A binder at this site on a ChrR-like cupin domain-containing protein from Colletotrichum had to reconcile two kinds of chemistry: nonpolar side chains on strands and a helix, and neighboring loops that carried both acidic and basic groups. All structures were models, and the effects on binding were computed estimates that have not been tested by experiment.

Target sequence, possibly one domain of the protein: MPLAPKVWIKLVKLSPETGSYTVIVRAEKGGVLPRHRHIESAEIYVIRGDGKHPQTGHFAQGDYVSERKGAVHDPLVFEDEVEMFMMSNGPSAFIDDEGRDLFLMDVPMLQHLADSTSEATCLCEDLNIS

Starting antibody Fv: VH: QVQLVQSGAEVKKPGASVKVSCKASGYFIYLRNIHWVRQAPGQGLEYMGWIALYSREANYAQKFQGRVTMTRDTSISTVYMEVRRLRSDDTAVYYCATEPGYNLVWGQGTLVTVSS VL: DIVMTQSPSSLSASVGDRVTITCRASQNVDNDLHWYQHEPGKAPKLLIYAASNLHGGVTSRFSGSGSGTDFTLTISTLQPEDFATYYCLQDYTSLWTFGGGTKVDIK

Co-folded model of the target and the binder:
Amino acid sequence: MPLAPKVWIKLVKLSPETGSYTVIVRAEKGGVLPRHRHIESAEIYVIRGDGKHPQTGHFAQGDYVSERKGAVHDPLVFEDEVEMFMMSNGPSAFIDDEGRDLFLMDVPMLQHLADSTSEATCLCEDLNIS
Amino acid sequence: QVQLVQSGAEVKKPGASVKVSCKASGYFIYLRNIHWVRQAPGQGLEYMGWIALYSREANYAQKFQGRVTMTRDTSISTVYMEVRRLRSDDTAVYYCATEPGYNLVWGQGTLVTVSS
Amino acid sequence: DIVMTQSPSSLSASVGDRVTITCRASQNVDNDLHWYQHEPGKAPKLLIYAASNLHGGVTSRFSGSGSGTDFTLTISTLQPEDFATYYCLQDYTSLWTFGGGTKVDIK
């Protein structure tokens, strides 16, 4: 499902009990992941591709990236195609340039989107592989 | 579902300016770029530029640099496109749109007529 | 800027004809090439995204092929509702570029 300009997510696992979720993030060249705040920590594994995160530096295929609780990240512009496995321990708040919260990405929102689209069937197939 | 609703038609004189609004609704809409495209009578589609709802970043096609300003109001999920120093050849239907590809959504279009 | 050269600029065809439209990019755009059908007074309609993927609800008479710089839209059996103008669009760069359009008229 599309998240941002040339950036997609695929739902792998939703855990309502803990508020954690797992997604695969796929970005094309020129994709933008907008500014956001991790309310809880997140763990990221780079499946393929490489890039440069403004605050964590260069990353490449096989790298493991850990985002601390409360971290605020400037927008990430992908210079090449990248695919990442991300496990978030809680919500992420997307914010504008003025720091205003735009919306919260959390399990209730992701579950609602999965339930309301025909793409949920494809995401369910991927969830079964875990 | 993602939806874009534009402001109504406008009639302007040469030298004036026009400001067209585009209100967005739907999931992840705040993370989208909003693009502007126009079509003058008897002509093809002409790309104007884009603005991000999540930031103040706007980028303009070379032809429109200096005459077009795009702004946004995140509190009402609305972007604005303003054309200054209007000429008769700015008469067109103006469209806002999301990113191209399988999730592309167009606004209904706004006719701007520039006549003396 | 990436220039999209669309060919032909117009054509006349009969119902039942096979129609082929081409789009050439001035530099590599990978598969970031999309095809639109456009009727005056209406918003453009997406037919094919990412070079070859048929958009949902679009008839399978439409197909797309190509990658890199050379792309083709094919209408296998032209129908009365297919008389329109067709545009290619690249979004490989953040600023889009449209092809010049191909008007398909009834013979």

Residues were numbered sequentially along each chain, and antibody residues are marked VH or VL. Each mutant was built on the baseline, the best design up to that point, and compared with it.

VH S55T added a methyl group to a CDR-H2 serine that only grazed target D97. For this variant, the interface was predicted to bind far worse. No reliable pose emerged, and the serine's sparse contact did not explain the loss, although branching next to the backbone may have crowded the loop.

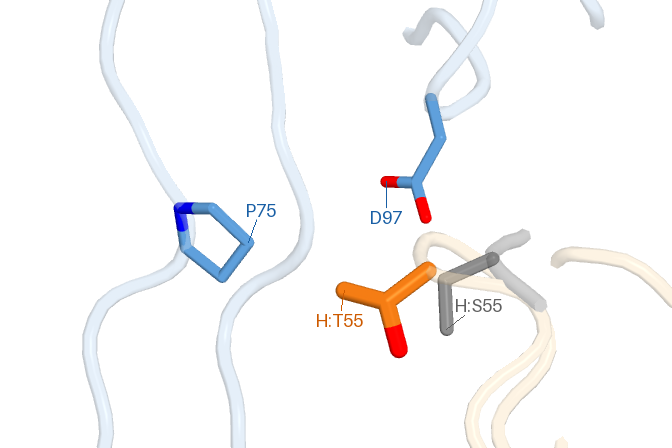
VH S55T is overlaid on the earlier pose near target P75 and D97, with the old side chain gray, the new one orange and target residues blue. Here and below, any dashes link polar atoms that lie close in one sampled model; the text follows the consensus of the predictions, so the two can differ.

VH L31M replaced a CDR-H1 leucine nestled among target L3, A4, P34, F94 and F103. In the predictions, the mutant looked like a step backward. Its placement on the target was uncertain. Methionine is similarly nonpolar but unbranched and more flexible, so it may have filled this hollow less snugly.

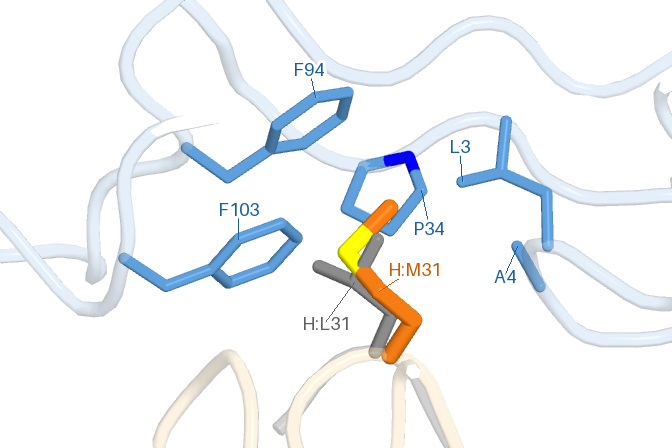
VH L31M is shown with target L3, A4, P34, F94 and F103.

VL Y92S removed the ring of a CDR-L3 tyrosine that made a backbone hydrogen bond to target K6 and a hydrogen bond to target K29. Once the mutation was made, the modeled interaction was about as good as in the baseline. The serine kept only marginal contact with K6, suggesting that those bonds contributed little, perhaps because water could replace them. The mutation was not retained.

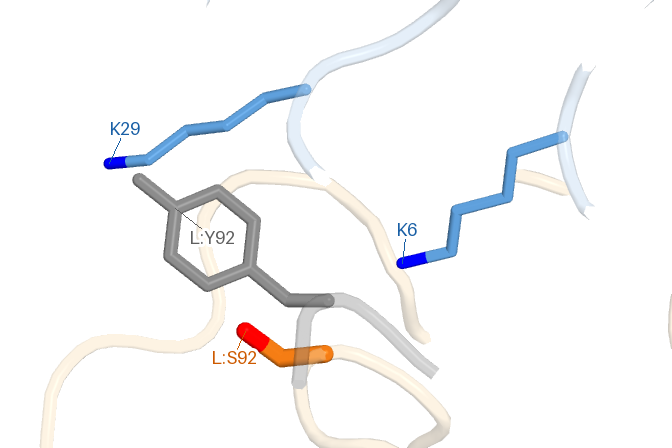
VL Y92S is shown with target K6 and K29.

VH S55G removed the side chain lying at the edge of target D97. This variant was predicted to bind much less well, and it could not be placed with confidence. Since both enlarging and deleting the side chain were costly, serine may have helped to shape CDR-H2, which glycine would leave more mobile.

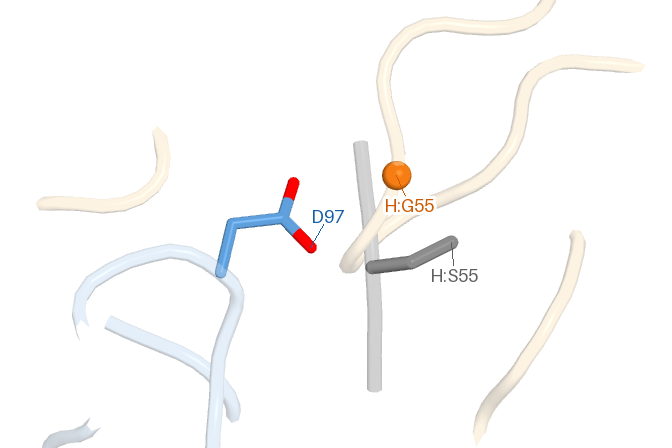
VH S55G is shown with target D97.

VH L31W put a large indole where leucine had rested against target L3, A4, P34, F94 and F103. The mutant looked like a large predicted setback and gave no dependable model of the complex. Tryptophan was probably too bulky. Together with methionine, it suggested that hydrophobicity alone was insufficient here.

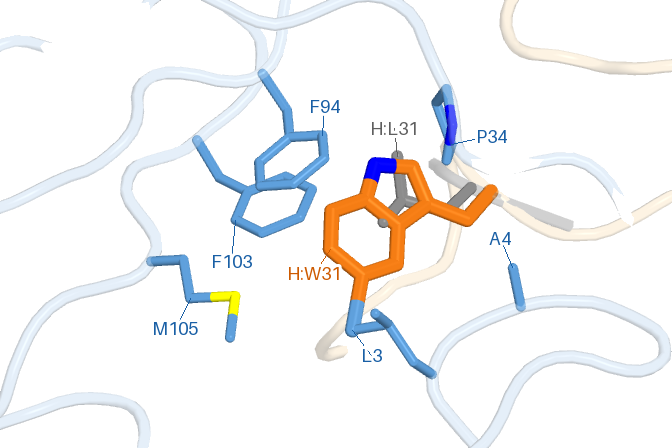
VH L31W is shown with target L3, A4, P34, F94, F103 and M105.

VH S55I introduced a branched hydrocarbon in place of the serine that brushed target D97. With this mutation, the computed interaction was severely undermined, and the binding geometry was unresolved. Isoleucine shares threonine's branching near the backbone and offers nothing polar to an aspartate, so either property could have contributed.

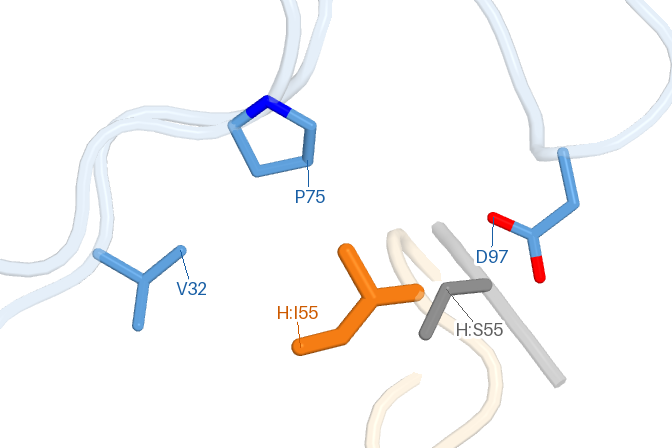
VH S55I is shown with target V32, P75 and D97.

VH Y54W enlarged a CDR-H2 aromatic residue that lay against target P5, V32 and P34. For this variant, the interface was predicted to bind better, and it became the baseline. The tryptophan kept V32 and P34, exchanged P5 for target P75, and formed a hydrogen bond between its backbone and that of target D97. Next door, VH S55 gained a hydrogen bond to D97. The broader ring probably suited the proline-rich surface and may have settled the loop against the aspartate.

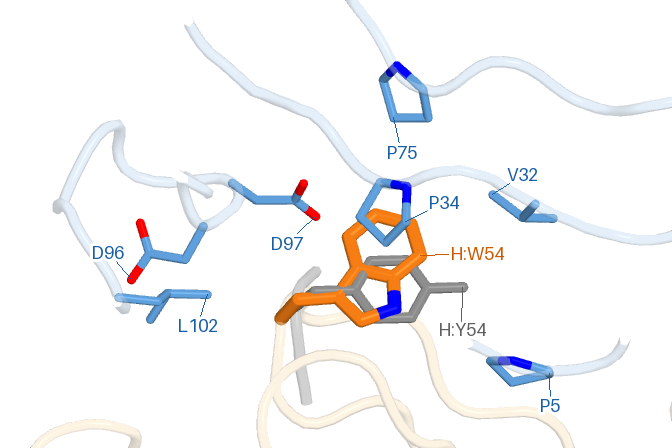
VH Y54W is shown with target P5, V32, P34, P75, D96, D97 and L102.

VH S55K replaced the serine, now hydrogen-bonded to target D97, with a long cationic side chain. By prediction, the mutant was a step down. The lysine leaned on D97 without forming a salt bridge, while framework residue VH R72 gained one to that aspartate. An opposite charge nearby was evidently not enough to make up for losing the compact serine.

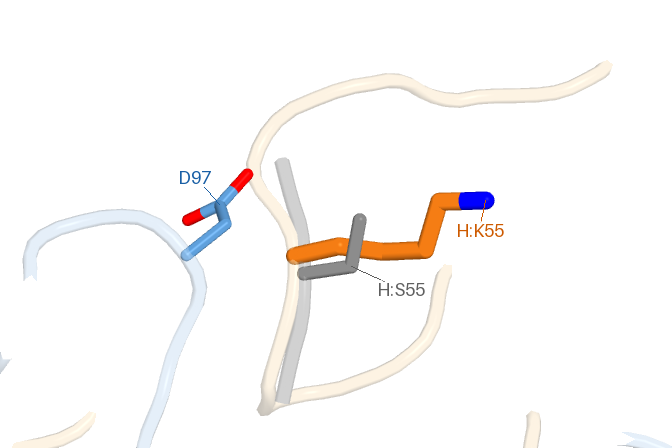
VH S55K is shown with target D97.

VH L31I exchanged leucine for its isomer in the hollow formed by target L3, A4, P34, F94 and F103. After this mutation, the modeled interaction was greatly weakened, leaving no trustworthy pose. Because size and hydrophobicity were essentially unchanged, shape was the likely cause. Leucine branches one carbon farther from the backbone, an arrangement that none of its replacements shared.

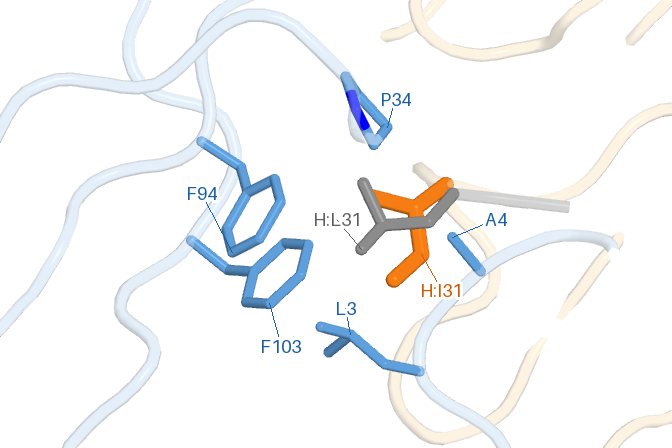
VH L31I is shown with target L3, A4, P34, F94 and F103.

VH S55N substituted an amide for the hydroxyl at the position bonded to target D97. The variant was expected to bind worse. Like lysine, asparagine touched D97 without a hydrogen bond, and VH R72 again paired with the aspartate. Polarity alone therefore seemed unable to stand in for serine's size and geometry.

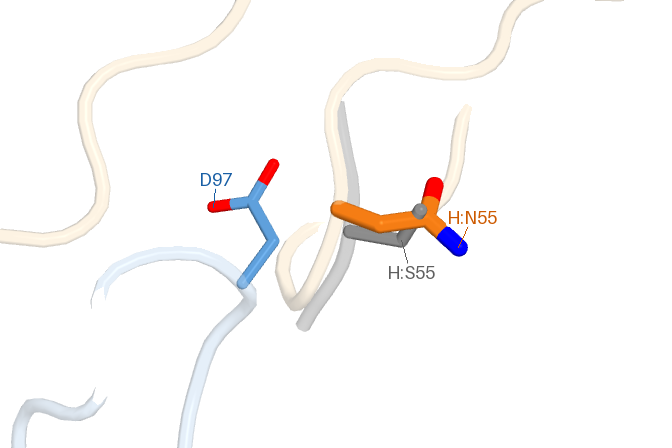
VH S55N is shown with target D97.

VH N33R lengthened a CDR-H1 side chain that contacted target P5 and gave it a positive charge. The mutant looked like a predicted improvement and was carried forward with VH Y54W. Arginine still lay against P5 and made no salt bridge, but its neighbors rearranged. VH R32 gained a hydrogen bond to the backbone of target L3, and VH W54 moved from target V32 and P75 onto P5. VH S55 stayed against target D97 but lost its hydrogen bond, so that bond could not fully explain the preference for serine. The benefit may have come from better seating on the target's N-terminal segment.

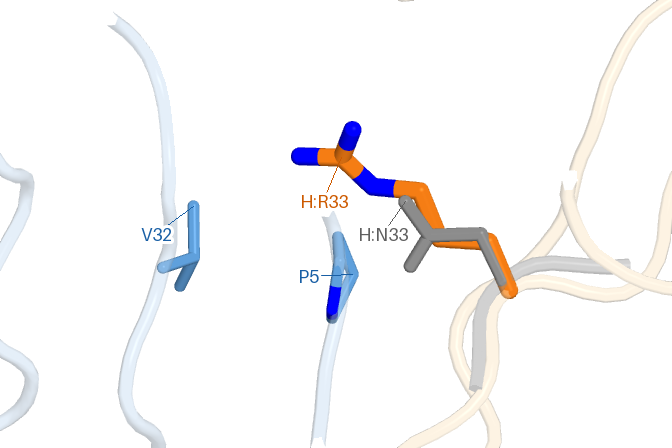
VH N33R is shown with target P5 and V32.

VH S55P placed a rigid ring where serine rested on target D97. Once proline was introduced, the predicted interaction deteriorated sharply, and no convincing pose was found. Proline restricts the backbone and removes its amide hydrogen. Taken with the other substitutions here, this suggested a loop position with narrow limits on both conformation and side-chain shape.

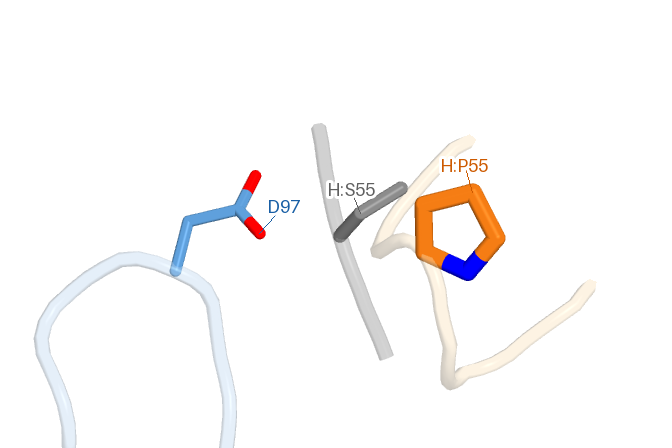
VH S55P is shown with target D97.

VH F28R put a charge in place of a CDR-H1 phenylalanine surrounded by target L3, I9, F103, M105, M109 and L113. For this variant, predicted binding was far poorer, and its orientation on the target remained uncertain. The mutation probably sacrificed extensive nonpolar packing while pushing a guanidinium group into a patch with no acidic partner.

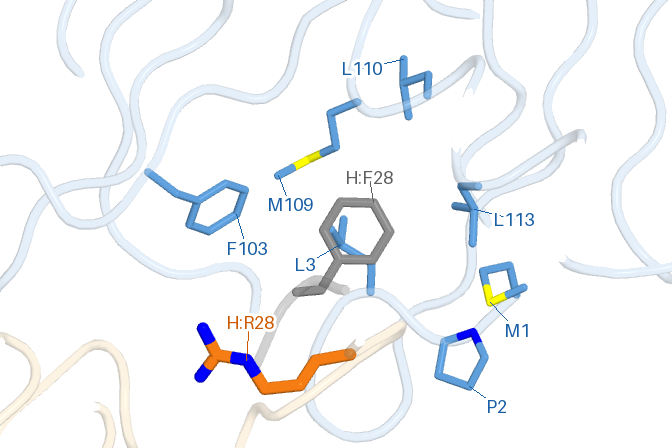
VH F28R is overlaid on the earlier pose with target M1, P2, L3, F103, M109, L110 and L113.

VH P100D replaced a CDR-H3 proline that had no consistent contact with the target. In the models, the mutant looked like a step forward, and it became the baseline. The aspartate itself only skimmed target P2. VH Y102 gained a hydrogen bond to target E28, whereas VH R32 lost its bond to the backbone of target L3 and VH N103 left P2. The gain was probably indirect, with removal of the proline allowing CDR-H3 to adjust, although a role for the new charge was not excluded.

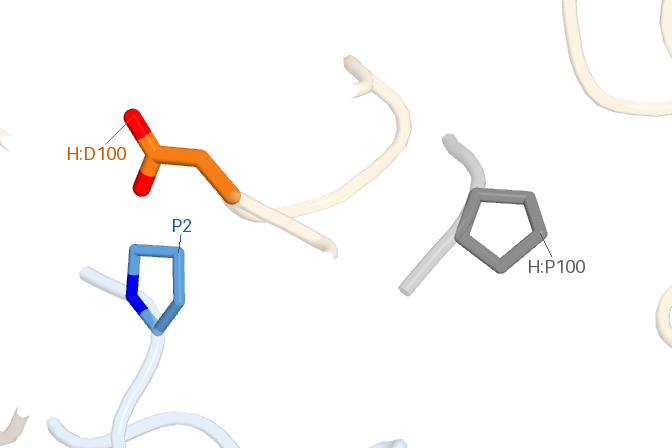
VH P100D is shown near target P2, with the old binder overlaid on the new pose.

The best design overall combined VH Y54W, N33R and P100D. It had a confidently modeled interface and was predicted to bind far better than the starting Fv.

Final sequence: VH: QVQLVQSGAEVKKPGASVKVSCKASGYFIYLRRIHWVRQAPGQGLEYMGWIALWSREANYAQKFQGRVTMTRDTSISTVYMEVRRLRSDDTAVYYCATEDGYNLVWGQGTLVTVSS VL: DIVMTQSPSSLSASVGDRVTITCRASQNVDNDLHWYQHEPGKAPKLLIYAASNLHGGVTSRFSGSGSGTDFTLTISTLQPEDFATYYCLQDYTSLWTFGGGTKVDIK

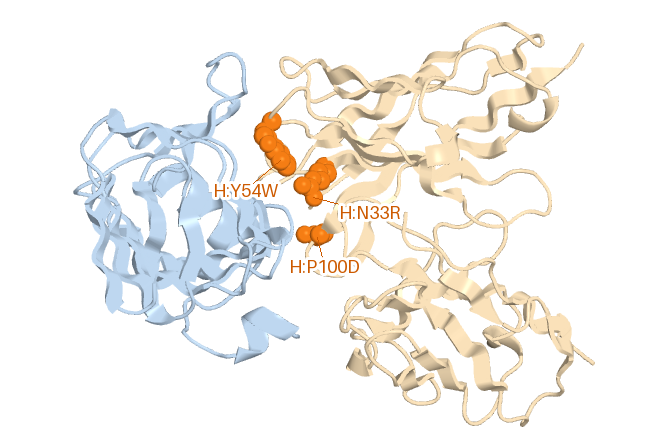
The whole final complex is shown with the target pale blue, the binder pale orange and side chains that differ from the start as orange spheres.

Overall, the predictions favored a nonpolar core supplied by CDR-H1, with phenylalanine at VH 28 against the patch around target F103, M109 and L113, and specifically leucine at VH 31 beside target P34 and F94. In CDR-H2, they favored tryptophan at VH 54 over target P5 and P34, and serine at VH 55 beside target D97, which in the final model formed salt bridges with VH R56 and R72. Arginine was preferred to asparagine at VH 33, against target P5, and aspartate to proline at VH 100, where the accompanying bond from VH Y102 reached target E28. VL D32, D91 and Y92 engaged target K6, although the ring at VL 92 appeared dispensable. The models argued against a positive charge at VH 28, a reshaped or enlarged side chain at VH 31, and every tested replacement for VH S55, however modest its contact had seemed.